# Designing a minibinder against lipoprotein NlpI

The target is lipoprotein NlpI from Bacteroidota.

Target sequence: MRYFFTLFAIVFLLTSCNNKEDRSSKLIRDGIQKLYAAEFEEAMEIFQKSAKLNPKNPEAWFYIGAMYQNKQDFNTAIEYYSKAIDLKNDYADAYYNRGQCWFYLGDRNNSCDDWLLAENYGRENLNELLDKCN

Starting binder sequence: MSKKAIYKVIEISLKGAIEAAFFHPDALSDEEVKRLEELKEKAKNEKFTKKDADEFEKLLDKLADKIEPRKFKIWKKNLERLRAM

Structure prediction before any mutation:
């Protein structure tokens, strides 16, 4: 009886986890649609909802960072891209975008370090950018 | 580029080479695979030298036809970056 109840609780937890991941990912897709419609405030609210629902979703933090980058708040964008990278350490697009933010802040070393990692994690067509890094 | 980032991409290159050797078990001897693992730990600890780069390049060349050409080119370039430090 104790074993059966424990098994039941494990199945419920796994099911709840999958539902949160699905809903968080759906919110990301909804937020992207708002971005394409140029509804930036609404997109931000949706991405923030996705992060609240599943704080371990690296895409949620990535898109929040992208929204701050779009506002030219590069320091805040870097903070959120860094959180996405902490959750997914091979997130090539997050390294690339954080590198762009560093570039606009005039920090050439951090920009080039991030672009180097983006290339090595699979982001293509960075040869010309990285040639200018030495 | 910082030394830390260069050591990191050398580590990534070594992980990829070890993976290629795993899926192609007749490409390198057991001793050569063990050496790749040792070199990876040196890169992780930022103790990877230019002599280590020469050794890794020889092992990497033995894996050349087992590695996607774009990745092979990138990993070779990472060794050039280390030698330029």
């Amino acid at each position: 009886m104790r074993y059966f109840f424990t098994l039941f609780a494990i199945v419920f937890l796994l099911t709840s986890c999958n539902n949160k991941e699905d809903r968080s990912s759906k919110l990301i897709r909804d937020g992207i649609q708002k971005l394409y419609a140029a509804e930036f405030e609404e997109a931000m609210e949706i991405f923030q909802k996705s992060a609240k629902l599943n704080p371990k979703n690296p895409e949620a933090w990535f898109y929040i960072g992208a929204m701050y980058q779009n506002k030219q708040d590069f320091n805040t964008a870097i903070e959120y891209y860094s959180k996405a990278i902490d959750l997914k350490n091979d997130y090539a697009d997050a390294y690339y975008n954080r590198g762009q933010c560093w570039f606009y802040l005039g920090d050439r070393n951090n920009s080039c370090d991030d672009w180097l990692l983006a290339e090595n994690y699979g982001r293509e067509n960075l040869n010309e950018l990285l040639d200018k890094c030495n | 580029m910082s030394k830390k980032a260069i050591y990191k991409v050398i580590e990534i290159s070594l992980k990829g080479a070890i993976e290629a050797a795993f899926f192609h078990p007749d490409a390198l001897s057991d001793e050569e695979v063990k050496r790749l693992e040792e070199l990876k730990e040196k890169a992780k600890n930022e103790k990877f030298t230019k002599k280590d780069a020469d050794e890794f390049e020889k092992l990497l060349d033995k894996l050349a036809d087992k590695i996607e050409p774009r990745k092979f080119k990138i990993w070779k370039k990472n060794l050039e970056r280390l030698r330029a430090m």

All structures and changes in binding described here are computational predictions, not laboratory measurements.

## 1. Ile6Leu and Ile74Met

The starting design is our first reference, the design to beat. Its Ile6, in helix 1, grazes target Leu116, and its Ile74, in helix 4, rests against target Glu119. The predicted outcome of Ile6Leu with Ile74Met is a large loss of target engagement, so neither is kept.

Leu6 still only grazes Leu116, while Met74 reaches target Asn120 as well as Glu119. Elsewhere, binder Met1 loses target Cys133 and binder Ile12 loses Asn120. The added contact may come at the expense of helix 1's fit, though neither change can be blamed alone.

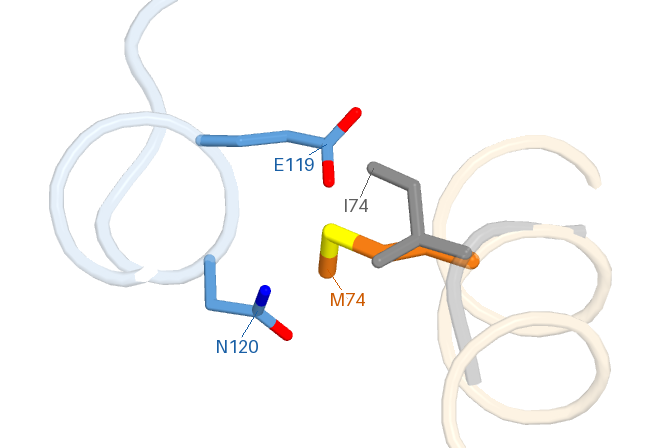
Ile74Met is shown with the old side chain in gray, the new one in orange, and target Glu119 and Asn120 in blue. Throughout, dashed lines are the polar contacts of just the one model drawn; the text follows the consensus of the predictions, so the two can differ.

## 2. Ser2Glu and Asn78Asp

Binder Ser2, in the opening loop, makes hydrogen bonds to target Asp113, including a backbone one. Binder Asn78, in helix 4, hydrogen-bonds to target Asn120. Compared with the reference, Ser2Glu with Asn78Asp is predicted to reduce affinity sharply.

The variant cannot be placed reliably on the target and is dropped. Both changes swap a hydrogen-bond donor for a carboxylate, which this acidic part of the target plausibly repels.

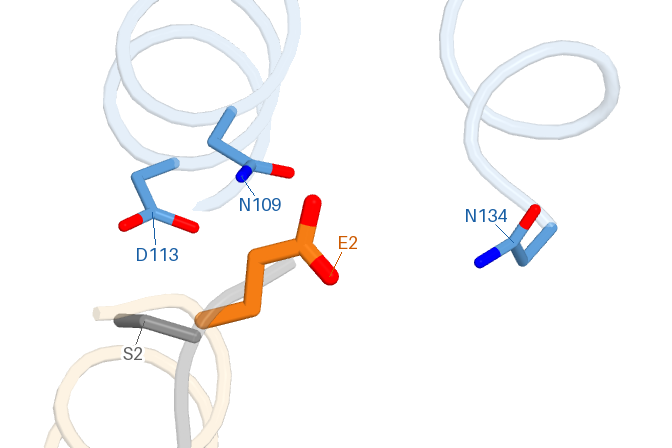
Ser2Glu is overlaid on the reference pose, near target Asn109, Asp113 and Asn134.

## 3. Lys8His and Arg81Ser

Binder Lys8, in helix 1, lies against target Leu117. Binder Arg81, in helix 4, touches target Leu116 and forms a salt bridge with Glu119. In the prediction, the Lys8His and Arg81Ser variant seems to bind far less strongly than the reference, which stands.

No dependable bound structure emerges. Lysine and arginine offer long carbon stems for packing along with positive tips, and losing either feature could matter here.

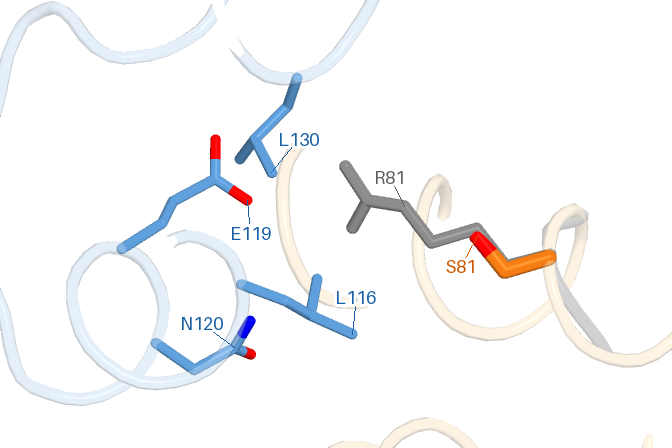
Arg81Ser is overlaid on the reference pose, with target Leu116, Glu119, Asn120 and Leu130.

## 4. Ala5Val

Binder Ala5, in helix 1, sets its methyl group against target Asp113. By the model's reckoning, the Ala5Val variant is a stronger binder, and it becomes the reference.

Val5 keeps Asp113 and also reaches target Leu116 and Leu117. Its compact, branched side chain probably covers hydrophobic surface that alanine leaves open. The gain comes even though binder Met1 slips away from target Leu130 and Cys133.

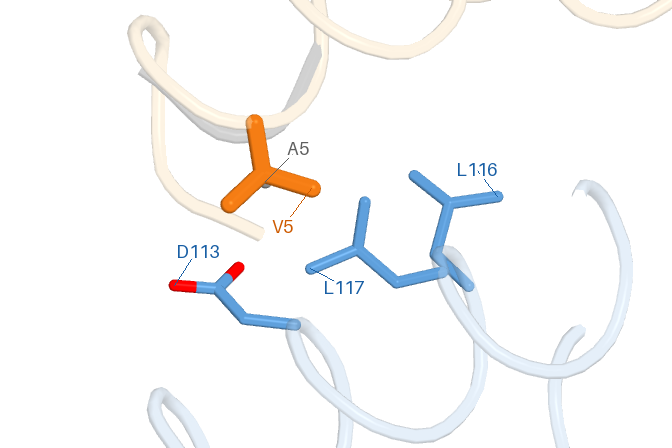
Ala5Val is shown beside target Asp113, Leu116 and Leu117.

## 5. Ile74Thr

Binder Ile74, which leans on target Glu119, becomes a smaller, polar threonine. With Ile74Thr, the binder is expected to hold the target much less firmly, so isoleucine stays.

Thr74 still touches Glu119, so the contacts alone do not explain the loss. Threonine retains isoleucine's branching near the backbone, which suggests that hydrophobic bulk is part of what this position needs.

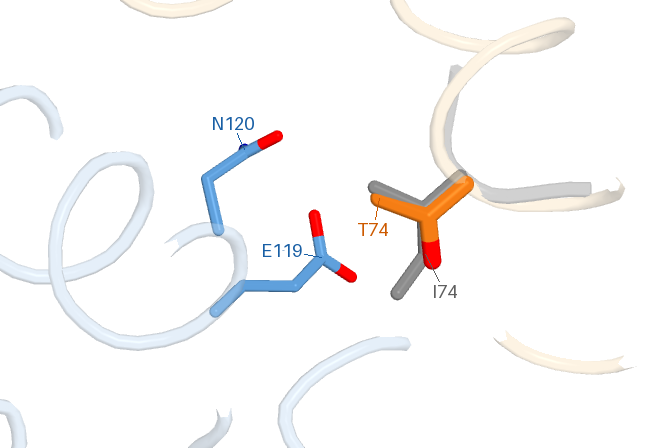
Ile74Thr is shown with target Glu119 and Asn120.

## 6. Val5Leu and Glu80Arg

Binder Val5 sits among target Asp113, Leu116 and Leu117, whereas binder Glu80, in helix 4, has no consistent partner on the target. The computed outcome of Val5Leu with Glu80Arg is a large loss of engagement, and both are discarded.

The variant's position on the target is uncertain. Leucine may be too long for the space valine fills, but an indirect effect of the charge reversal at position 80 cannot be excluded.

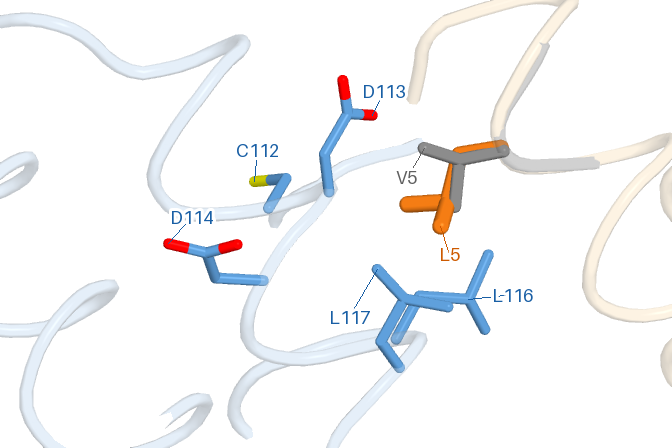
Val5Leu is overlaid on the reference pose, among target residues including Asp113, Leu116 and Leu117.

## 7. Ile12Leu and Arg81Phe

Binder Ile12, in helix 1, meets target Asn120 and Tyr121, while binder Arg81 touches target Leu116 and pairs with Glu119. Ile12Leu with Arg81Phe is predicted to reduce affinity greatly compared with the reference, which is retained.

The modelled complex is too uncertain to reveal new contacts. Phenylalanine cannot form a salt bridge, and leucine branches at a different point from isoleucine, so charge, shape or both may be responsible.

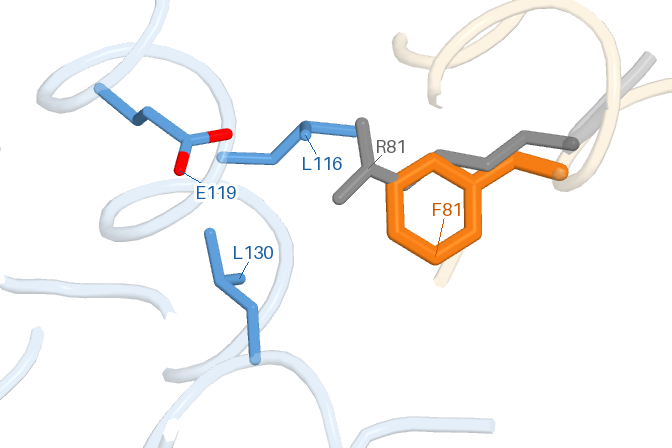
Arg81Phe is shown with target Leu116, Glu119 and Leu130.

## 8. Lys8Thr and Val9Arg

These positions are neighbours in the binder's helix 1, where Lys8 touches target Leu117 and Val9 touches target Leu116 and Asn120. As modelled, the Lys8Thr and Val9Arg variant appears to bind far less strongly than the reference and is set aside.

It finds no convincing placement. Arginine probably crowds a space suited to a small nonpolar group, and threonine may be too short to cover Leu117.

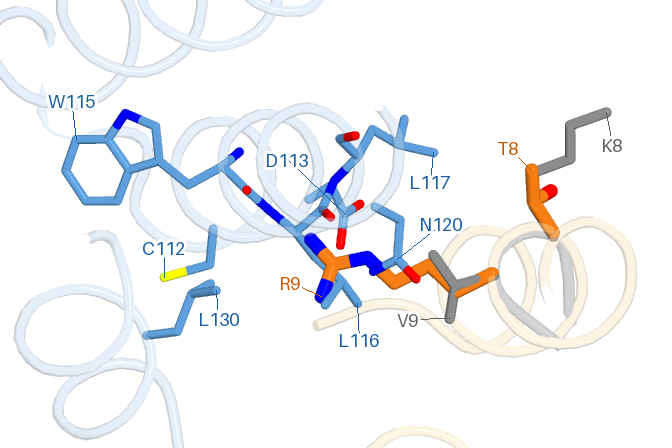
Val9Arg and Lys8Thr are overlaid on the reference pose, near target residues including Leu116, Leu117 and Asn120.

## 9. Val5Asn

Binder Val5, in contact with target Asp113, Leu116 and Leu117, gives way to a polar residue of similar size. By the model's reckoning, the Val5Asn variant is a much weaker binder than the reference, so valine remains.

There is no reliable bound arrangement to inspect, but this single change isolates position 5. An amide pressed against leucines would lose water without gaining hydrogen bonds from their side chains, a likely reason for the loss.

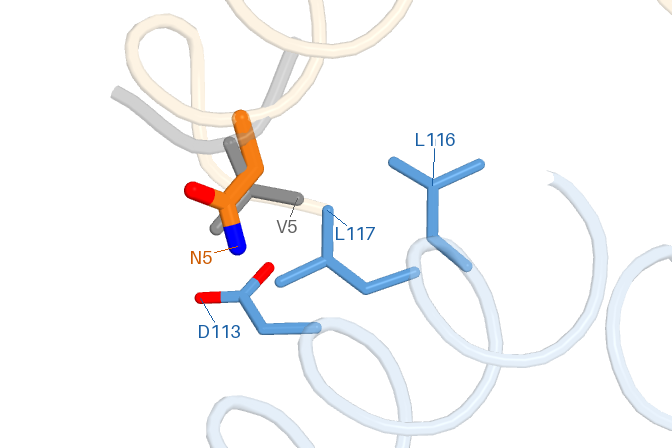
Val5Asn is shown beside target Asp113, Leu116 and Leu117.

## 10. Ile74Arg

Binder Ile74 touches target Glu119, and this change places a positive charge beside that acid. With Ile74Arg, the binder is predicted to hold the target far less firmly, and the reference stands.

Arg74 lies against target Glu119 and Asn120 without forming a salt bridge, while binder Arg70 loses target Glu124. Nearby opposite charges do not necessarily pair. Together with the methionine and threonine variants, this suggests a preference for isoleucine's particular nonpolar shape.

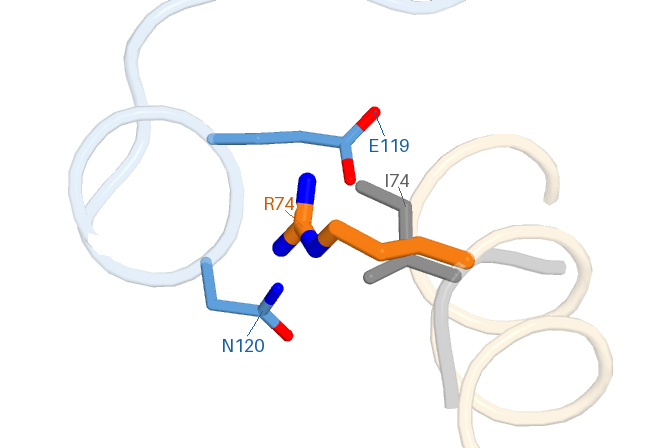
Ile74Arg is shown with target Glu119 and Asn120.

## 11. Met1Ala and Lys8Leu

In the reference, Met1 of the binder's opening loop touches target Leu116, and binder Lys8 touches target Leu117. The modelled outcome of Met1Ala with Lys8Leu is a large loss of engagement, so neither carries forward.

Ala1 only brushes target Asp113 and Leu116. Leu8 keeps the Leu117 contact, but binder Ile12 loses target Asn120. Thinner packing at position 1 and the missing positive charge at position 8 are both plausible causes.

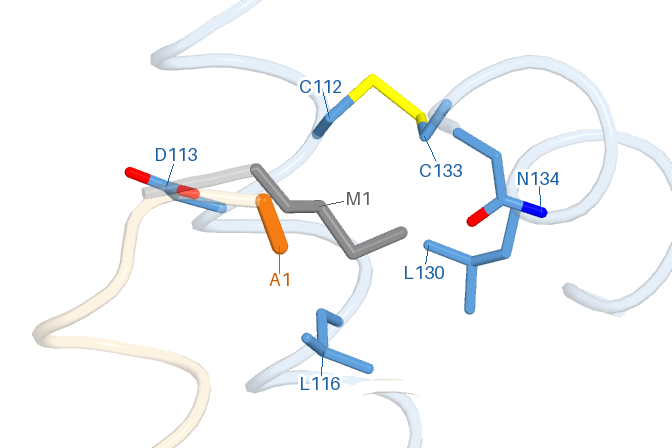
Met1Ala is shown among target residues including Asp113, Leu116, Leu130 and Cys133.

## 12. Met1Phe and Trp75Tyr

Binder Met1 rests on target Leu116, while binder Trp75, in helix 4, makes no lasting contact with the target. Compared with the reference, Met1Phe with Trp75Tyr is predicted to enhance affinity. Both changes join Val5 in the new reference.

Phe1 spreads across target Cys112, Leu116, Leu130 and Cys133, a nonpolar patch chemically suited to an aromatic ring. Tyr75 stays out of steady contact but might alter the binder's own packing. Since the changes arrive together, we cannot credit either individually.

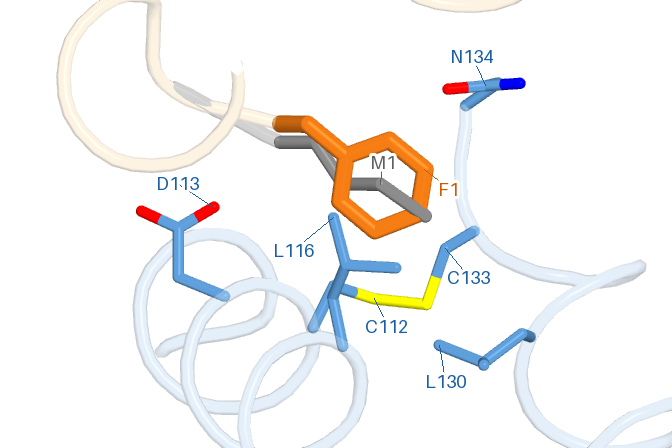
Met1Phe is shown among target residues including Cys112, Leu116, Leu130 and Cys133.

## 13. Lys34Glu

Binder Lys34, in helix 2, lies away from the interface, and this change reverses its charge. It seems from the prediction that the Lys34Glu variant binds more strongly, and it takes over as the reference.

Glu34 has no steady partner on the target either, so contacts do not explain the gain. A change in the binder's internal charge balance is one untested possibility.

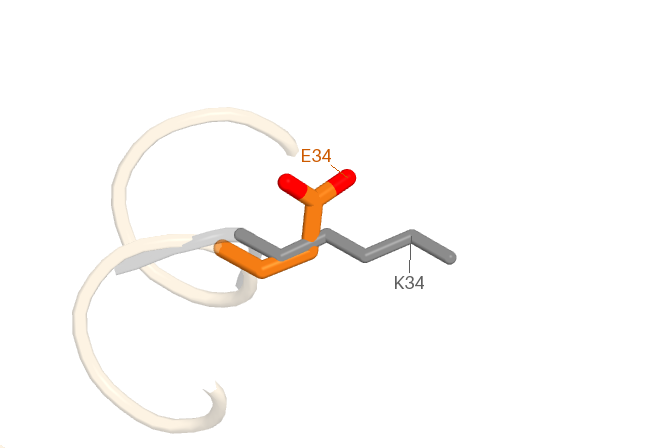
Lys34Glu is shown with no target residue close enough to be drawn.

## 14. Val9Leu

Binder Val9, which nestles against target Leu116 and Asn120, grows by one carbon. The model rates the Val9Leu variant a much weaker binder than the reference, so valine is kept.

Leu9 touches the same target residues, but binder Val5 loses Leu116. That lost contact may be a symptom more than a cause. As with arginine earlier, a longer side chain at position 9 could keep helix 1 from seating closely.

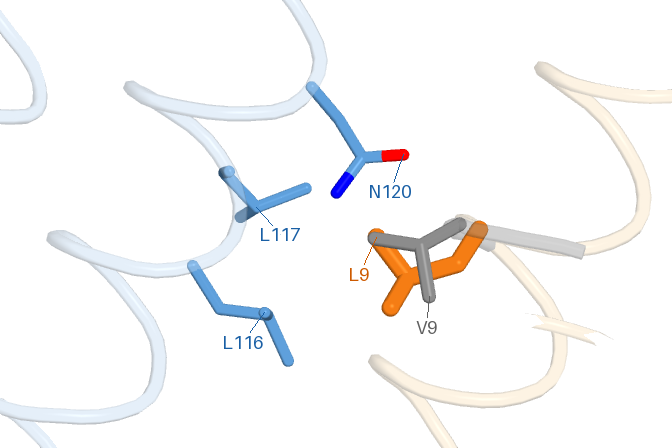
Val9Leu is shown with target Leu116, Leu117 and Asn120.

## 15. Ser13Asn

Binder Ser13, in helix 1, only just reaches target Asn120. With Ser13Asn, the binder is expected to hold the target about as firmly as before, and the reference keeps its serine.

Asn13 gains a hydrogen bond to Asn120, while binder Val5 loses target Leu116. These effects may cancel, or both may be small, since a new hydrogen bond often just replaces one with water.

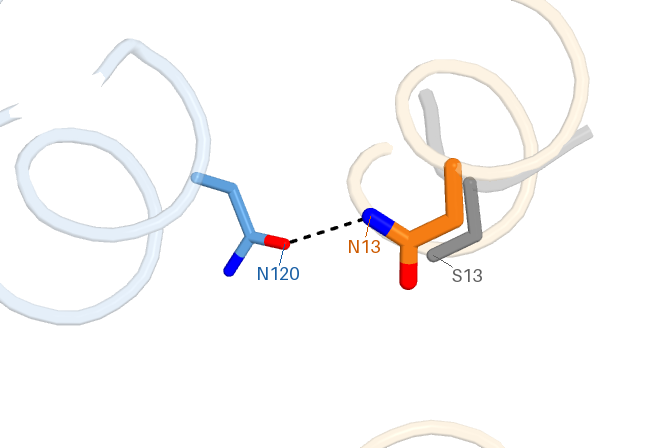
Ser13Asn is shown beside target Asn120.

## 16. Phe1Met

Binder Phe1 covers target Cys112, Leu116, Leu130 and Cys133. This change restores methionine while leaving binder Tyr75 and Glu34 in place. Phe1Met is predicted to roughly preserve affinity, and the reference retains Phe1.

Met1 touches the same patch except for Leu130. The ring is therefore apparently dispensable in this background, and the gain in variant 12 may owe something to Trp75Tyr.

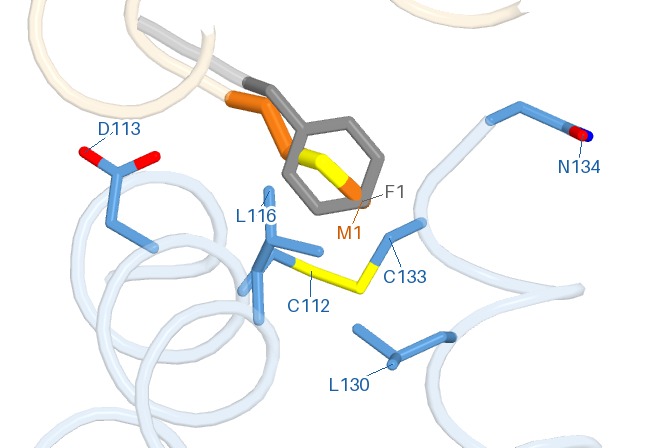
Phe1Met is shown among target residues including Cys112, Leu116, Leu130 and Cys133.

## 17. Arg70Ile and Arg81Lys

Both positions lie in the binder's helix 4. In the current reference, Arg70 touches target Glu124, and Arg81 rests on target Leu116 without its earlier salt bridge. As computed, the Arg70Ile and Arg81Lys variant seems to bind less strongly, and it is not adopted.

Ile70 makes no steady target contact, while Lys81 keeps Leu116. Binder Lys77 gains a salt bridge with target Glu119, but binder Val5 loses Leu116. Removing a positive group near Glu124 is a plausible cost, although Arg81Lys may also contribute.

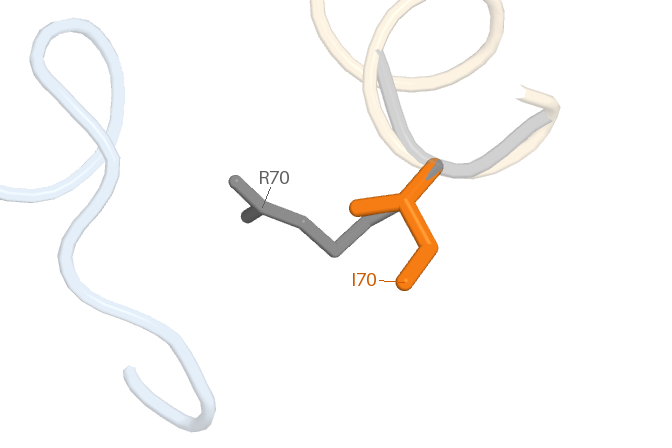
Arg70Ile is shown with the reference binder overlaid on the variant's pose and no target residue close enough to be drawn.

## The resulting design

The best design is variant 13, which carries Met1Phe, Ala5Val, Lys34Glu and Trp75Tyr. It is predicted to bind far better than the starting design, and its interface is modelled with confidence.

Final binder sequence: FSKKVIYKVIEISLKGAIEAAFFHPDALSDEEVERLEELKEKAKNEKFTKKDADEFEKLLDKLADKIEPRKFKIYKKNLERLRAM

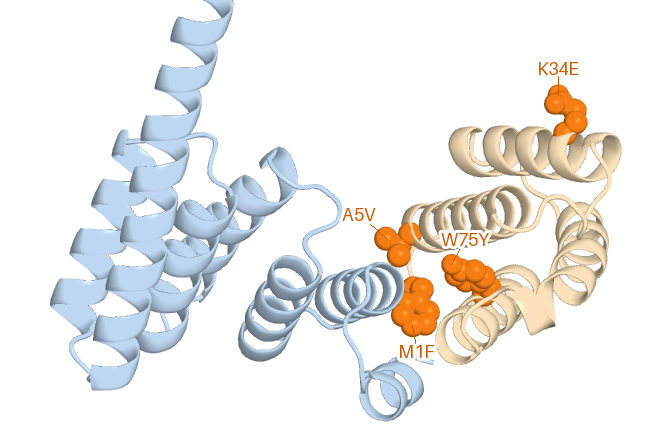
The whole final complex is shown with the target in pale blue, the binder in pale orange, and the side chains that differ from the start as orange spheres.

## What this target wants from a binder

The predictions favor closely fitted nonpolar side chains around target Leu116 and Leu117. The clearest case is valine at binder position 5, which outperforms both alanine and asparagine. Valine also suits position 9, and either phenylalanine or methionine at position 1 covers the patch around target Cys112 and Cys133. Binder Ile12 meets target Asn120 and Tyr121, and isoleucine is preferred at position 74, against target Glu119.

Around this core, the favored design keeps hydrogen-bonding groups: binder Ser2 for target Asp113, Asn78 for target Asn120, and Lys77 for target Asn127. It also keeps long basic side chains, with binder Lys8, Arg70 and Arg81 lying against target Leu117, Glu124 and Leu116, respectively. None of these binder residues is tested alone, so their individual importance is less certain. Binder Glu34 and, more tentatively, Tyr75 are worth retaining despite having no steady target contact.

The predictions argue against longer side chains at position 9 and probably position 5, polar replacements at positions 5 and 74, and acids introduced together at positions 2 and 78. They favor preserving the fit of the whole interface over adding an isolated hydrogen bond or salt bridge.